# Editing an antibody Fv against a TonB C-terminal domain-containing protein

A glutamate sits on a strand of the target, a bacterial TonB C-terminal domain-containing protein, and faces another glutamate on the antibody's heavy chain. All structures and binding changes here are computed, and none is confirmed by measurement.

Target sequence: MQKVEGPRGNANVAVESQRGGKVGNAAAVVQRMRAGFRNCYQKGLNENPDAQGSVRLTIEVGPGGEVRNVTAVPSGTLPPSVVACVQARARAAQFDPPEGGSAAIVVPVTFVKQ

Starting Fv: VH: QVQLKESGPGLVAPSQSLSITCTVSGFSLTSYEVNWVRQPPGKGLEWLGMILPDGYTAYNSALKSRLSISKDNSKSQVFLKMNSLHTDDTARYYCARRHNFLLDYWGQGTTLTVSS VL: DIQMTQSPASLSASVGETVTITCRASGNIYKNLAWYQQKQGKSPQLLVYYASSLADGVPSRFSGSGSGTQYSLKINSLQPEDFGSYYCQHYVEAPRTFGGGTKLEIK

The predicted pose of the binder on its target:
């Protein structure tokens, strides 16, 4: 099949806040997930070329640095499949153990069509 | 139309406290983060702190013990308070909206002079 | 905290010249870098985000680049309206510190 592609997407991420205990490698882990989040968005653009928006993640981190829960709040016109894909990738992350045994890391993920 | 406007006392004596109000319009403080930035005369920009839609705050580490940021969502106002003023705190103080990680709209700033 | 070291602190150039301003971060900021322009007596304005993307309305003679800890802003074919001060800022996490600034003056 000829490569006739829809619009290309990108993802911007950062650590907006860390609540509870501090996680020393939070920024590094979040930035390593960016490519996966972009891939989630690209799949959504292939289904709906007008998809755009953001997902605000709250990542709850347990005593061993394991992700216990991910809350995902979307805005814009993102298909539910993109939101679920982003949430699943964040759920699979591993962080350094938080000081004090728990943390919540707030990560806005903003998608930009190119 | 998004606008931010700072207002403050203009002139304050050393050791006193400062309160500057940022009044916003065209957006909701429950949806957008607001940042405070200052600029001493002839010098560069210094990030002071921020307040998130849910009220979470973060501050410049060097100034944290003297700074407090709060807001009143219903009045569309953000407040910067600074204790124990020094003459070094003389600067133009800006508030700015943050959207998609970026300070996309800035107020015109208000000048604070700390002098006896 | 991540500190930004911006150079040069001041720069003189003529209209039509090409200039480059640099920022170095004390730790990896993963292209989470913005450039702001401040004209004399005015509030700062967003110029570049995510190291290389131009804000709306910014002329294509501006370009940003970099990755990791090293970033630069290039201005091709300087125009009279480009003189002023330039600041980088990282936003990888809080505190979101600024570089020290570069004052670009007409020669």
């Amino acid at each position: 099949m000829q490569k006739v592609e829809g619009p290309r997407g990108n993802a911007n991420v950062a650590v907006e806040s860390q609540r509870g205990g501090k996680v020393g490698n939070a920024a590094a882990v979040v930035q390593r997930m960016r490519a996966g989040f972009r891939n989630c968005y690209q799949k959504g653009l292939n289904e709906n070329p007008d998809a755009q928006g953001s997902v605000r993640l709250t990542i709850e981190v347990g005593p061993g640095g394991e992700v216990r829960n991910v809350t995902a709040v979307p805005s814009g016109t993102l298909p539910p499949s993109v939101v679920a894909c982003v949430q699943a990738r964040a759920r699979a992350a591993q962080f350094d153990p938080p000081e004090g045994g728990s943390a919540a890391i707030v990560v806005p993920v903003t998608f930009v069509k190119q | 139309q998004v606008q931010l406007k700072e207002s403050g006392p203009g002139l304050v004596a050393p050791s006193q406290s400062l309160s500057i109000t940022c009044t916003v319009s065209g957006f909701s403080l429950t949806s957008y983060e607001v940042n405070w930035v200052r600029q001493p005369p002839g010098k560069g920009l210094e990030w002071l702190g921020m307040i998130l839609p849910d009220g979470y705050t973060a501050y410049n580490s060097a100034l944290k013990s003297r700074l407090s940021i709060s807001k009143d969502n219903s009045k569309s106002q953000v407040f910067l308070k600074m204790n124990s003023l020094h003459t070094d705190d003389t600067a133009r103080y800006y508030c700015a909206r943050r959207h998609n990680f970026l300070l996309d709209y800035w107020g015109q700033g208000t000048t604070l002079t700390v002098s006896s | 905290d991540i500190q930004m070291t911006q150079s040069p602190a001041s720069l003189s150039a003529s209209v039509g010249e090409t200039v480059t301003i640099t920022c170095r971060a004390s730790g990896n900021i993963y292209k989470n870098l913005a450039w702001y322009q401040q004209k004399q007596g005015k509030s700062p304005q967003l110029l570049v985000y995510y190291a290389s993307s131009l804000a709306d309305g910014v002329p294509s003679r501006f370009s940003g680049s970099g990755s990791g800890t090293q970033y630069s802003l290039k201005i091709n074919s300087l125009q009279p309206e480009d003189f002023g001060s330039y600041y980088c800022q990282h936003y990888v996490e809080a505190p979101r510190t600024f570089g020290g600034g570069t004052k670009l003056e007409i020669k």

Numbering is sequential along each chain. Binder residues are marked heavy or light, and the rest, including that glutamate, E16, belong to the target. Each mutant is compared with the parent, the best design so far.

## Light Y50M

Is binding to the target enhanced by light Y50M?

Prediction: Yes, enhanced. In CDR-L2, the tyrosine packs against N12 and hydrogen-bonds to R34. Methionine keeps only the packing, so the contacts do not explain the gain, though its flexible chain may fit better. This mutant becomes the parent.

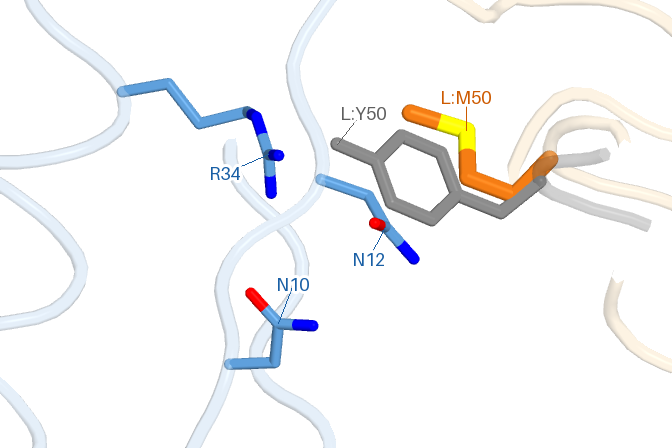
Light Y50M near N10, N12 and R34, with the old side chain gray, the new one orange and target residues blue. Throughout, dashed lines are the polar contacts of just the one model drawn; only those that persist from model to model count as bonds in the text.

## Heavy L52E

Which direction does affinity move with heavy L52E?

Prediction: Downward. The CDR-H2 leucine rests against E16. Glutamate gains a hydrogen bond to S17 and salt bridges to R19 and R56, while heavy R98 pairs with E16. However, it trades packing on E16 for a like charge beside it, which may outweigh those gains in this setting. The parent stays.

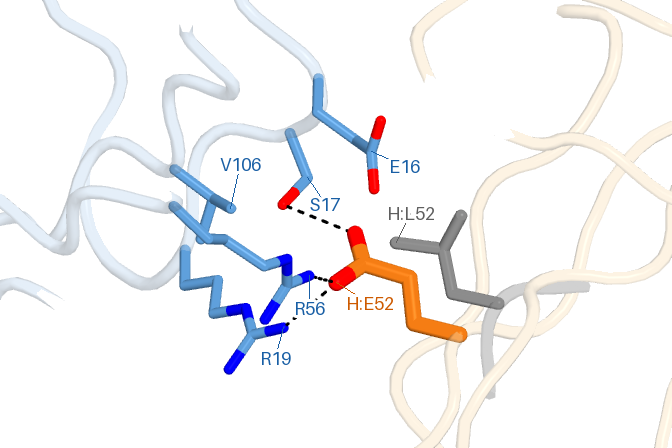
Heavy L52E with E16, S17, R19 and R56.

## Heavy A58N

Say what heavy A58N does to the interaction.

Prediction: It loosens the interaction. Neither residue at this CDR-H2 position keeps contact with the target, and heavy N100 gains packing against T110. The contacts leave the loss unexplained, and the edit is dropped.

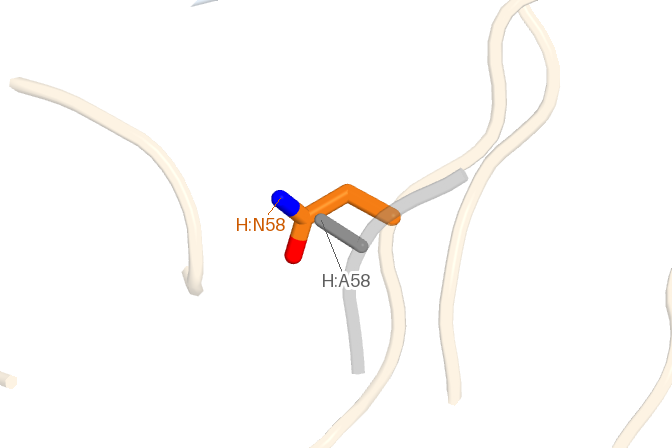
Heavy A58N, with no target residue close enough to draw.

## Heavy E33I

Does heavy E33I enhance binding?

Prediction: No, binding is greatly diminished. Isoleucine removes the CDR-H1 charge beside E16, which might seem a relief, yet the mutant has no reliable docked position. The cause is unclear, and the parent stands.

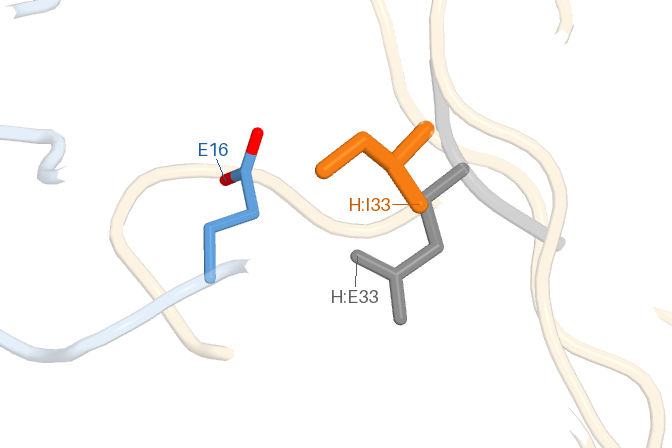
Heavy E33I beside E16.

## Light Y30R

Which way does affinity move with light Y30R?

Prediction: Sharply downward. The CDR-L1 tyrosine lies against A28 and Q31 on a target helix. With arginine, no dependable complex emerges, perhaps because a flexible, charged chain replaces a flat ring poorly. The tyrosine stays.

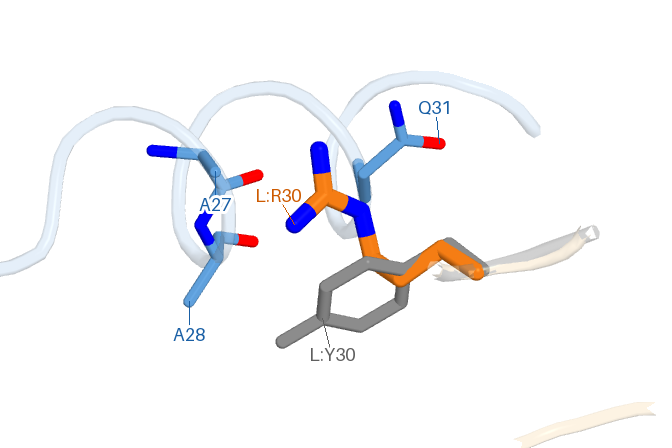
Light Y30R laid onto the parent's pose, near A27, A28 and Q31.

## Heavy L52E, heavy R98Q and light A94S

Say what heavy L52E, heavy R98Q and light A94S do together.

Prediction: They tighten the interaction. Heavy E52 again bonds with S17, R19 and R56, and now also packs against E16 despite their shared charge. In CDR-H3, heavy R98 has no lasting contact, whereas glutamine hydrogen-bonds to E16. In CDR-L3, light A94 only grazes V15, whereas serine bonds to the E16 backbone. Heavy E33 and heavy M50 also close against E16, and heavy N100 gains a hydrogen bond to T110.

Since heavy L52E alone is unfavorable, one or both companions appear necessary, possibly by giving E16 neutral hydrogen-bond partners. All three edits enter the parent.

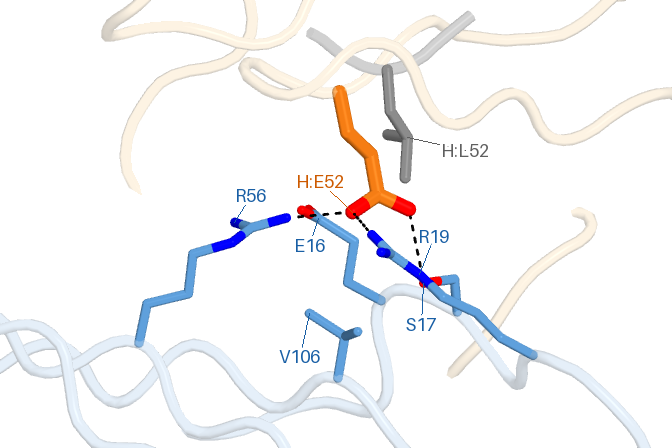
Heavy L52E with E16, S17, R19 and R56.

## Heavy Q98N

Is binding enhanced by heavy Q98N?

Prediction: No, it falls steeply, and the docking becomes uncertain. Asparagine keeps the amide but is one methylene shorter, plausibly too short to hydrogen-bond to E16. Glutamine stays.

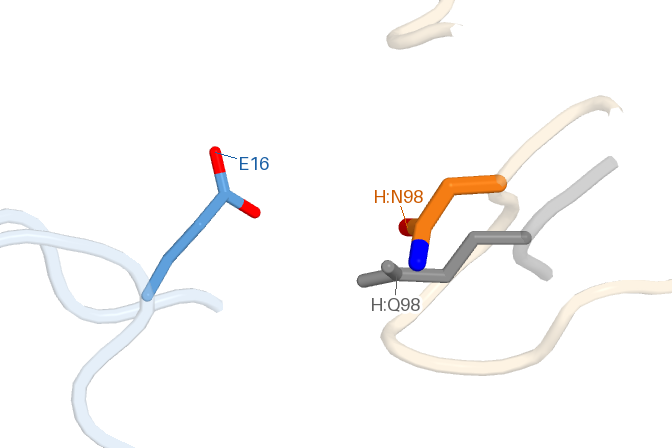
Heavy Q98N near E16.

## Heavy F101Y, light Y30L and light V92S

Where does affinity go with heavy F101Y, light Y30L and light V92S?

Prediction: Far downward, with no trustworthy pose. In the parent, heavy F101 of CDR-H3 nestles against N12, V13, A14 and P108, light Y30 covers the helix, and light V92 of CDR-L3 bonds backbone to backbone with V15. The edits add a hydroxyl at a largely nonpolar patch, remove a ring and make a small branched residue polar. None can be blamed individually, and none is kept.

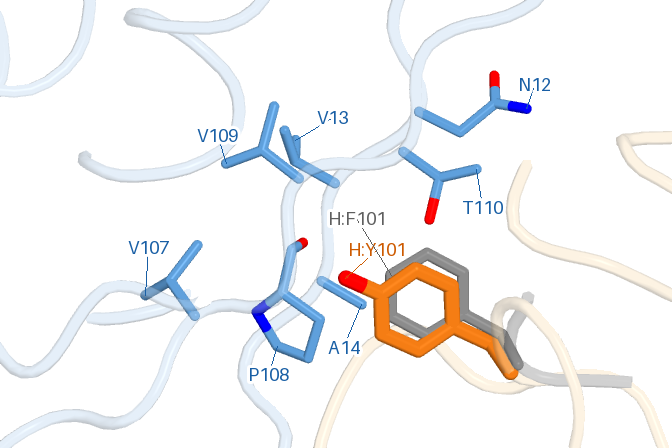
Heavy F101Y laid onto the parent's pose, near N12, V13, A14 and P108.

## Heavy E33G, E52D and N100H

Say what heavy E33G, E52D and N100H do to the interaction.

Prediction: They loosen it greatly. Glycine loses heavy E33's packing on E16 and its salt bridge to R56, a contact present in this parent. The shorter aspartate keeps R19 and the like charge near E16, but loses S17, R56 and the packing. Histidine only brushes T110, which heavy N100 both packs against and bonds to. Any of these losses could matter, and the parent stays.

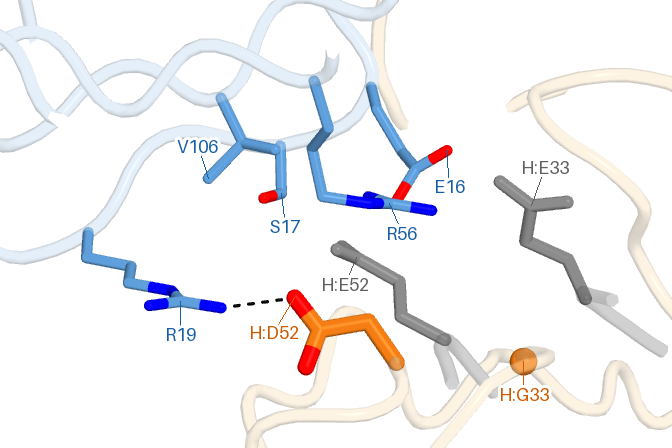
Heavy E52D and E33G with E16, S17, R19 and R56.

## Light M50N

Does light M50N enhance binding?

Prediction: No, binding is much diminished. Asparagine scarcely reaches N12, whereas methionine and the original tyrosine both pack against it, suggesting that this position needs reach and nonpolar surface. Methionine stays.

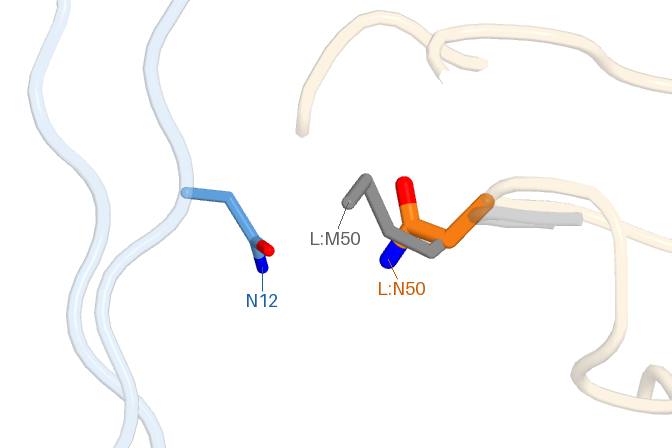
Light M50N beside N12.

## Heavy E33I on the current parent

Which direction does affinity move with heavy E33I now?

Prediction: Nowhere; it stays about level. Isoleucine keeps the packing on E16 and sheds the like charge, but the R56 salt bridge and heavy Q98's bond to E16 disappear. These effects may cancel. The same edit is far more costly in the earlier parent, so its surroundings seem to matter. It is not kept.

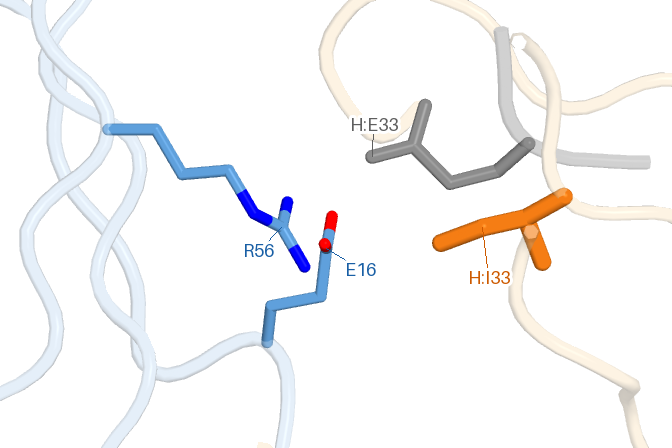
Heavy E33I with E16 and R56.

## Heavy Y56D

Say what heavy Y56D does to the interaction.

Prediction: It loosens it severely, leaving no convincing complex. The CDR-H2 tyrosine lies along S17 and R19 and hydrogen-bonds to the Q18 backbone. Aspartate might attract R19, but probably cannot cover that surface and adds charge to an already acidic loop. Tyrosine stays.

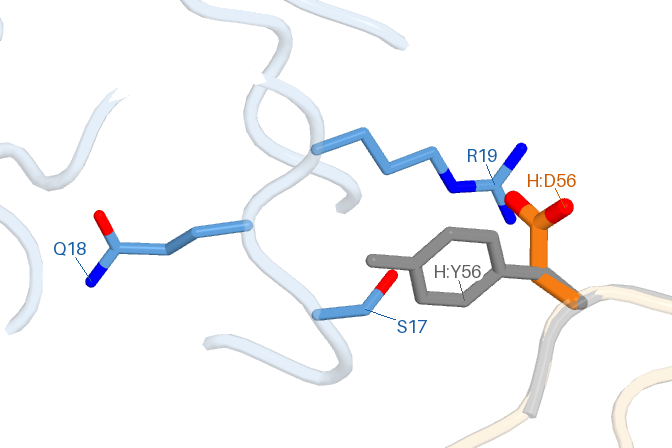
Heavy Y56D laid onto the parent's pose, near S17, Q18 and R19.

## Heavy E33D, heavy D54F and light S94D

Is binding enhanced by heavy E33D, heavy D54F and light S94D?

Prediction: No, it drops sharply, and the pose is unresolved. The edits shorten the acid that reaches R56, remove a CDR-H2 salt bridge to R19, and put a negative charge where serine bonds to the E16 backbone. Their effects cannot be separated, and all are discarded.

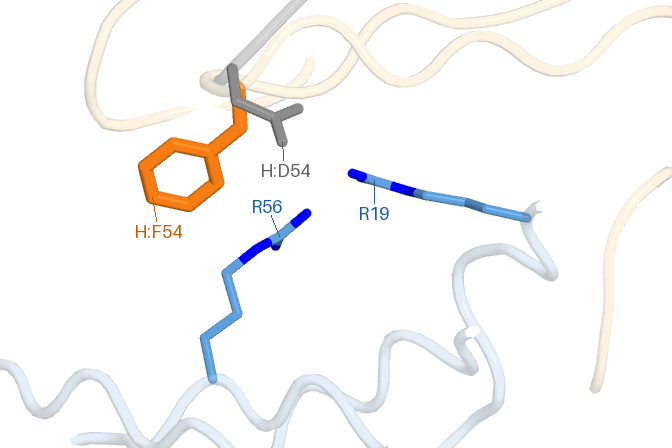
Heavy D54F laid onto the parent's pose, near R19 and R56.

## Light V92I

Which way does affinity move with light V92I?

Prediction: Steeply downward, with no reliable docking. Valine's bond to V15 uses only backbone atoms, which isoleucine shares, so that contact does not explain the loss. The extra carbon may crowd a tight space. Valine stays.

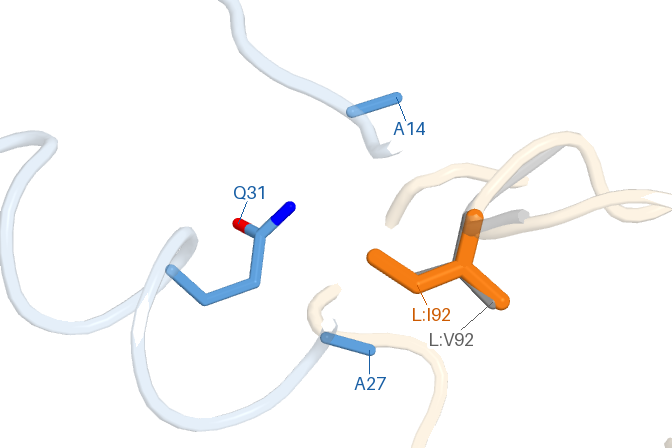
Light V92I laid onto the parent's pose, near A14, A27 and Q31.

## Heavy E33P

Say what heavy E33P does to the interaction.

Prediction: It loosens the interaction. Proline loses both the E16 packing and the R56 salt bridge. Isoleucine keeps the packing and holds level in this parent, hinting that packing matters here, although proline may also distort the loop. The edit is dropped.

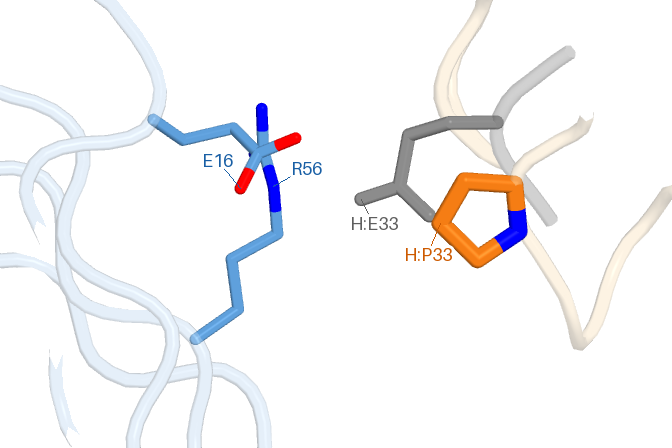
Heavy E33P with E16 and R56.

## Heavy P53K

Is binding enhanced by heavy P53K?

Prediction: Yes, enhanced. The CDR-H2 proline just grazes R56, and lysine has no persistent target contact, so contacts do not explain the gain. Lysine might relax the backbone or offset the neighboring acids. This mutant becomes the parent.

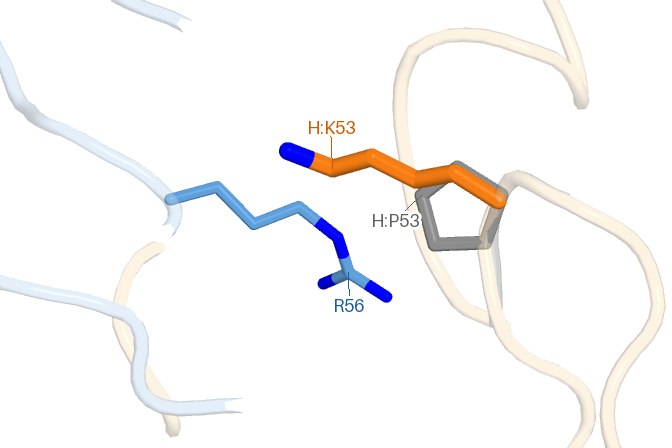
Heavy P53K near R56.

## The resulting design

The best design carries heavy L52E, P53K and R98Q with light Y50M and A94S. Its predicted binding is far better than the start's, and its interface is modelled with confidence.

Final Fv: VH: QVQLKESGPGLVAPSQSLSITCTVSGFSLTSYEVNWVRQPPGKGLEWLGMIEKDGYTAYNSALKSRLSISKDNSKSQVFLKMNSLHTDDTARYYCARQHNFLLDYWGQGTTLTVSS VL: DIQMTQSPASLSASVGETVTITCRASGNIYKNLAWYQQKQGKSPQLLVYMASSLADGVPSRFSGSGSGTQYSLKINSLQPEDFGSYYCQHYVESPRTFGGGTKLEIK

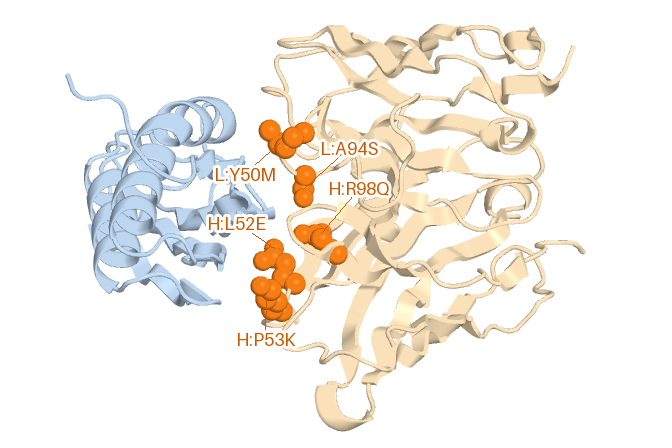
The final complex, with the target pale blue, the binder pale orange and changed side chains as orange spheres.

## What this target wants

The predictions favor surrounding E16 with packing from heavy positions 33, 50 and 52 and hydrogen bonds from heavy Q98 and light S94. Light R96 adds a salt bridge to it in the final model. Acids at heavy 52 and 54 meet R19, and heavy E52 also reaches R56, though it is favored only with its companion edits.

Elsewhere, the models favor keeping aromatic rings at heavy 56, heavy 101 and light 30, asparagine at heavy 100 against T110, methionine at light 50 against N12, and valine at light 92. Lysine is preferred to proline at heavy 53.

They disfavor shortening heavy Q98 or light M50, enlarging light V92, putting proline at heavy 33 or asparagine at heavy 58, and exchanging the contacting tyrosines for charged residues. An added salt bridge alone is a poor guide to predicted affinity.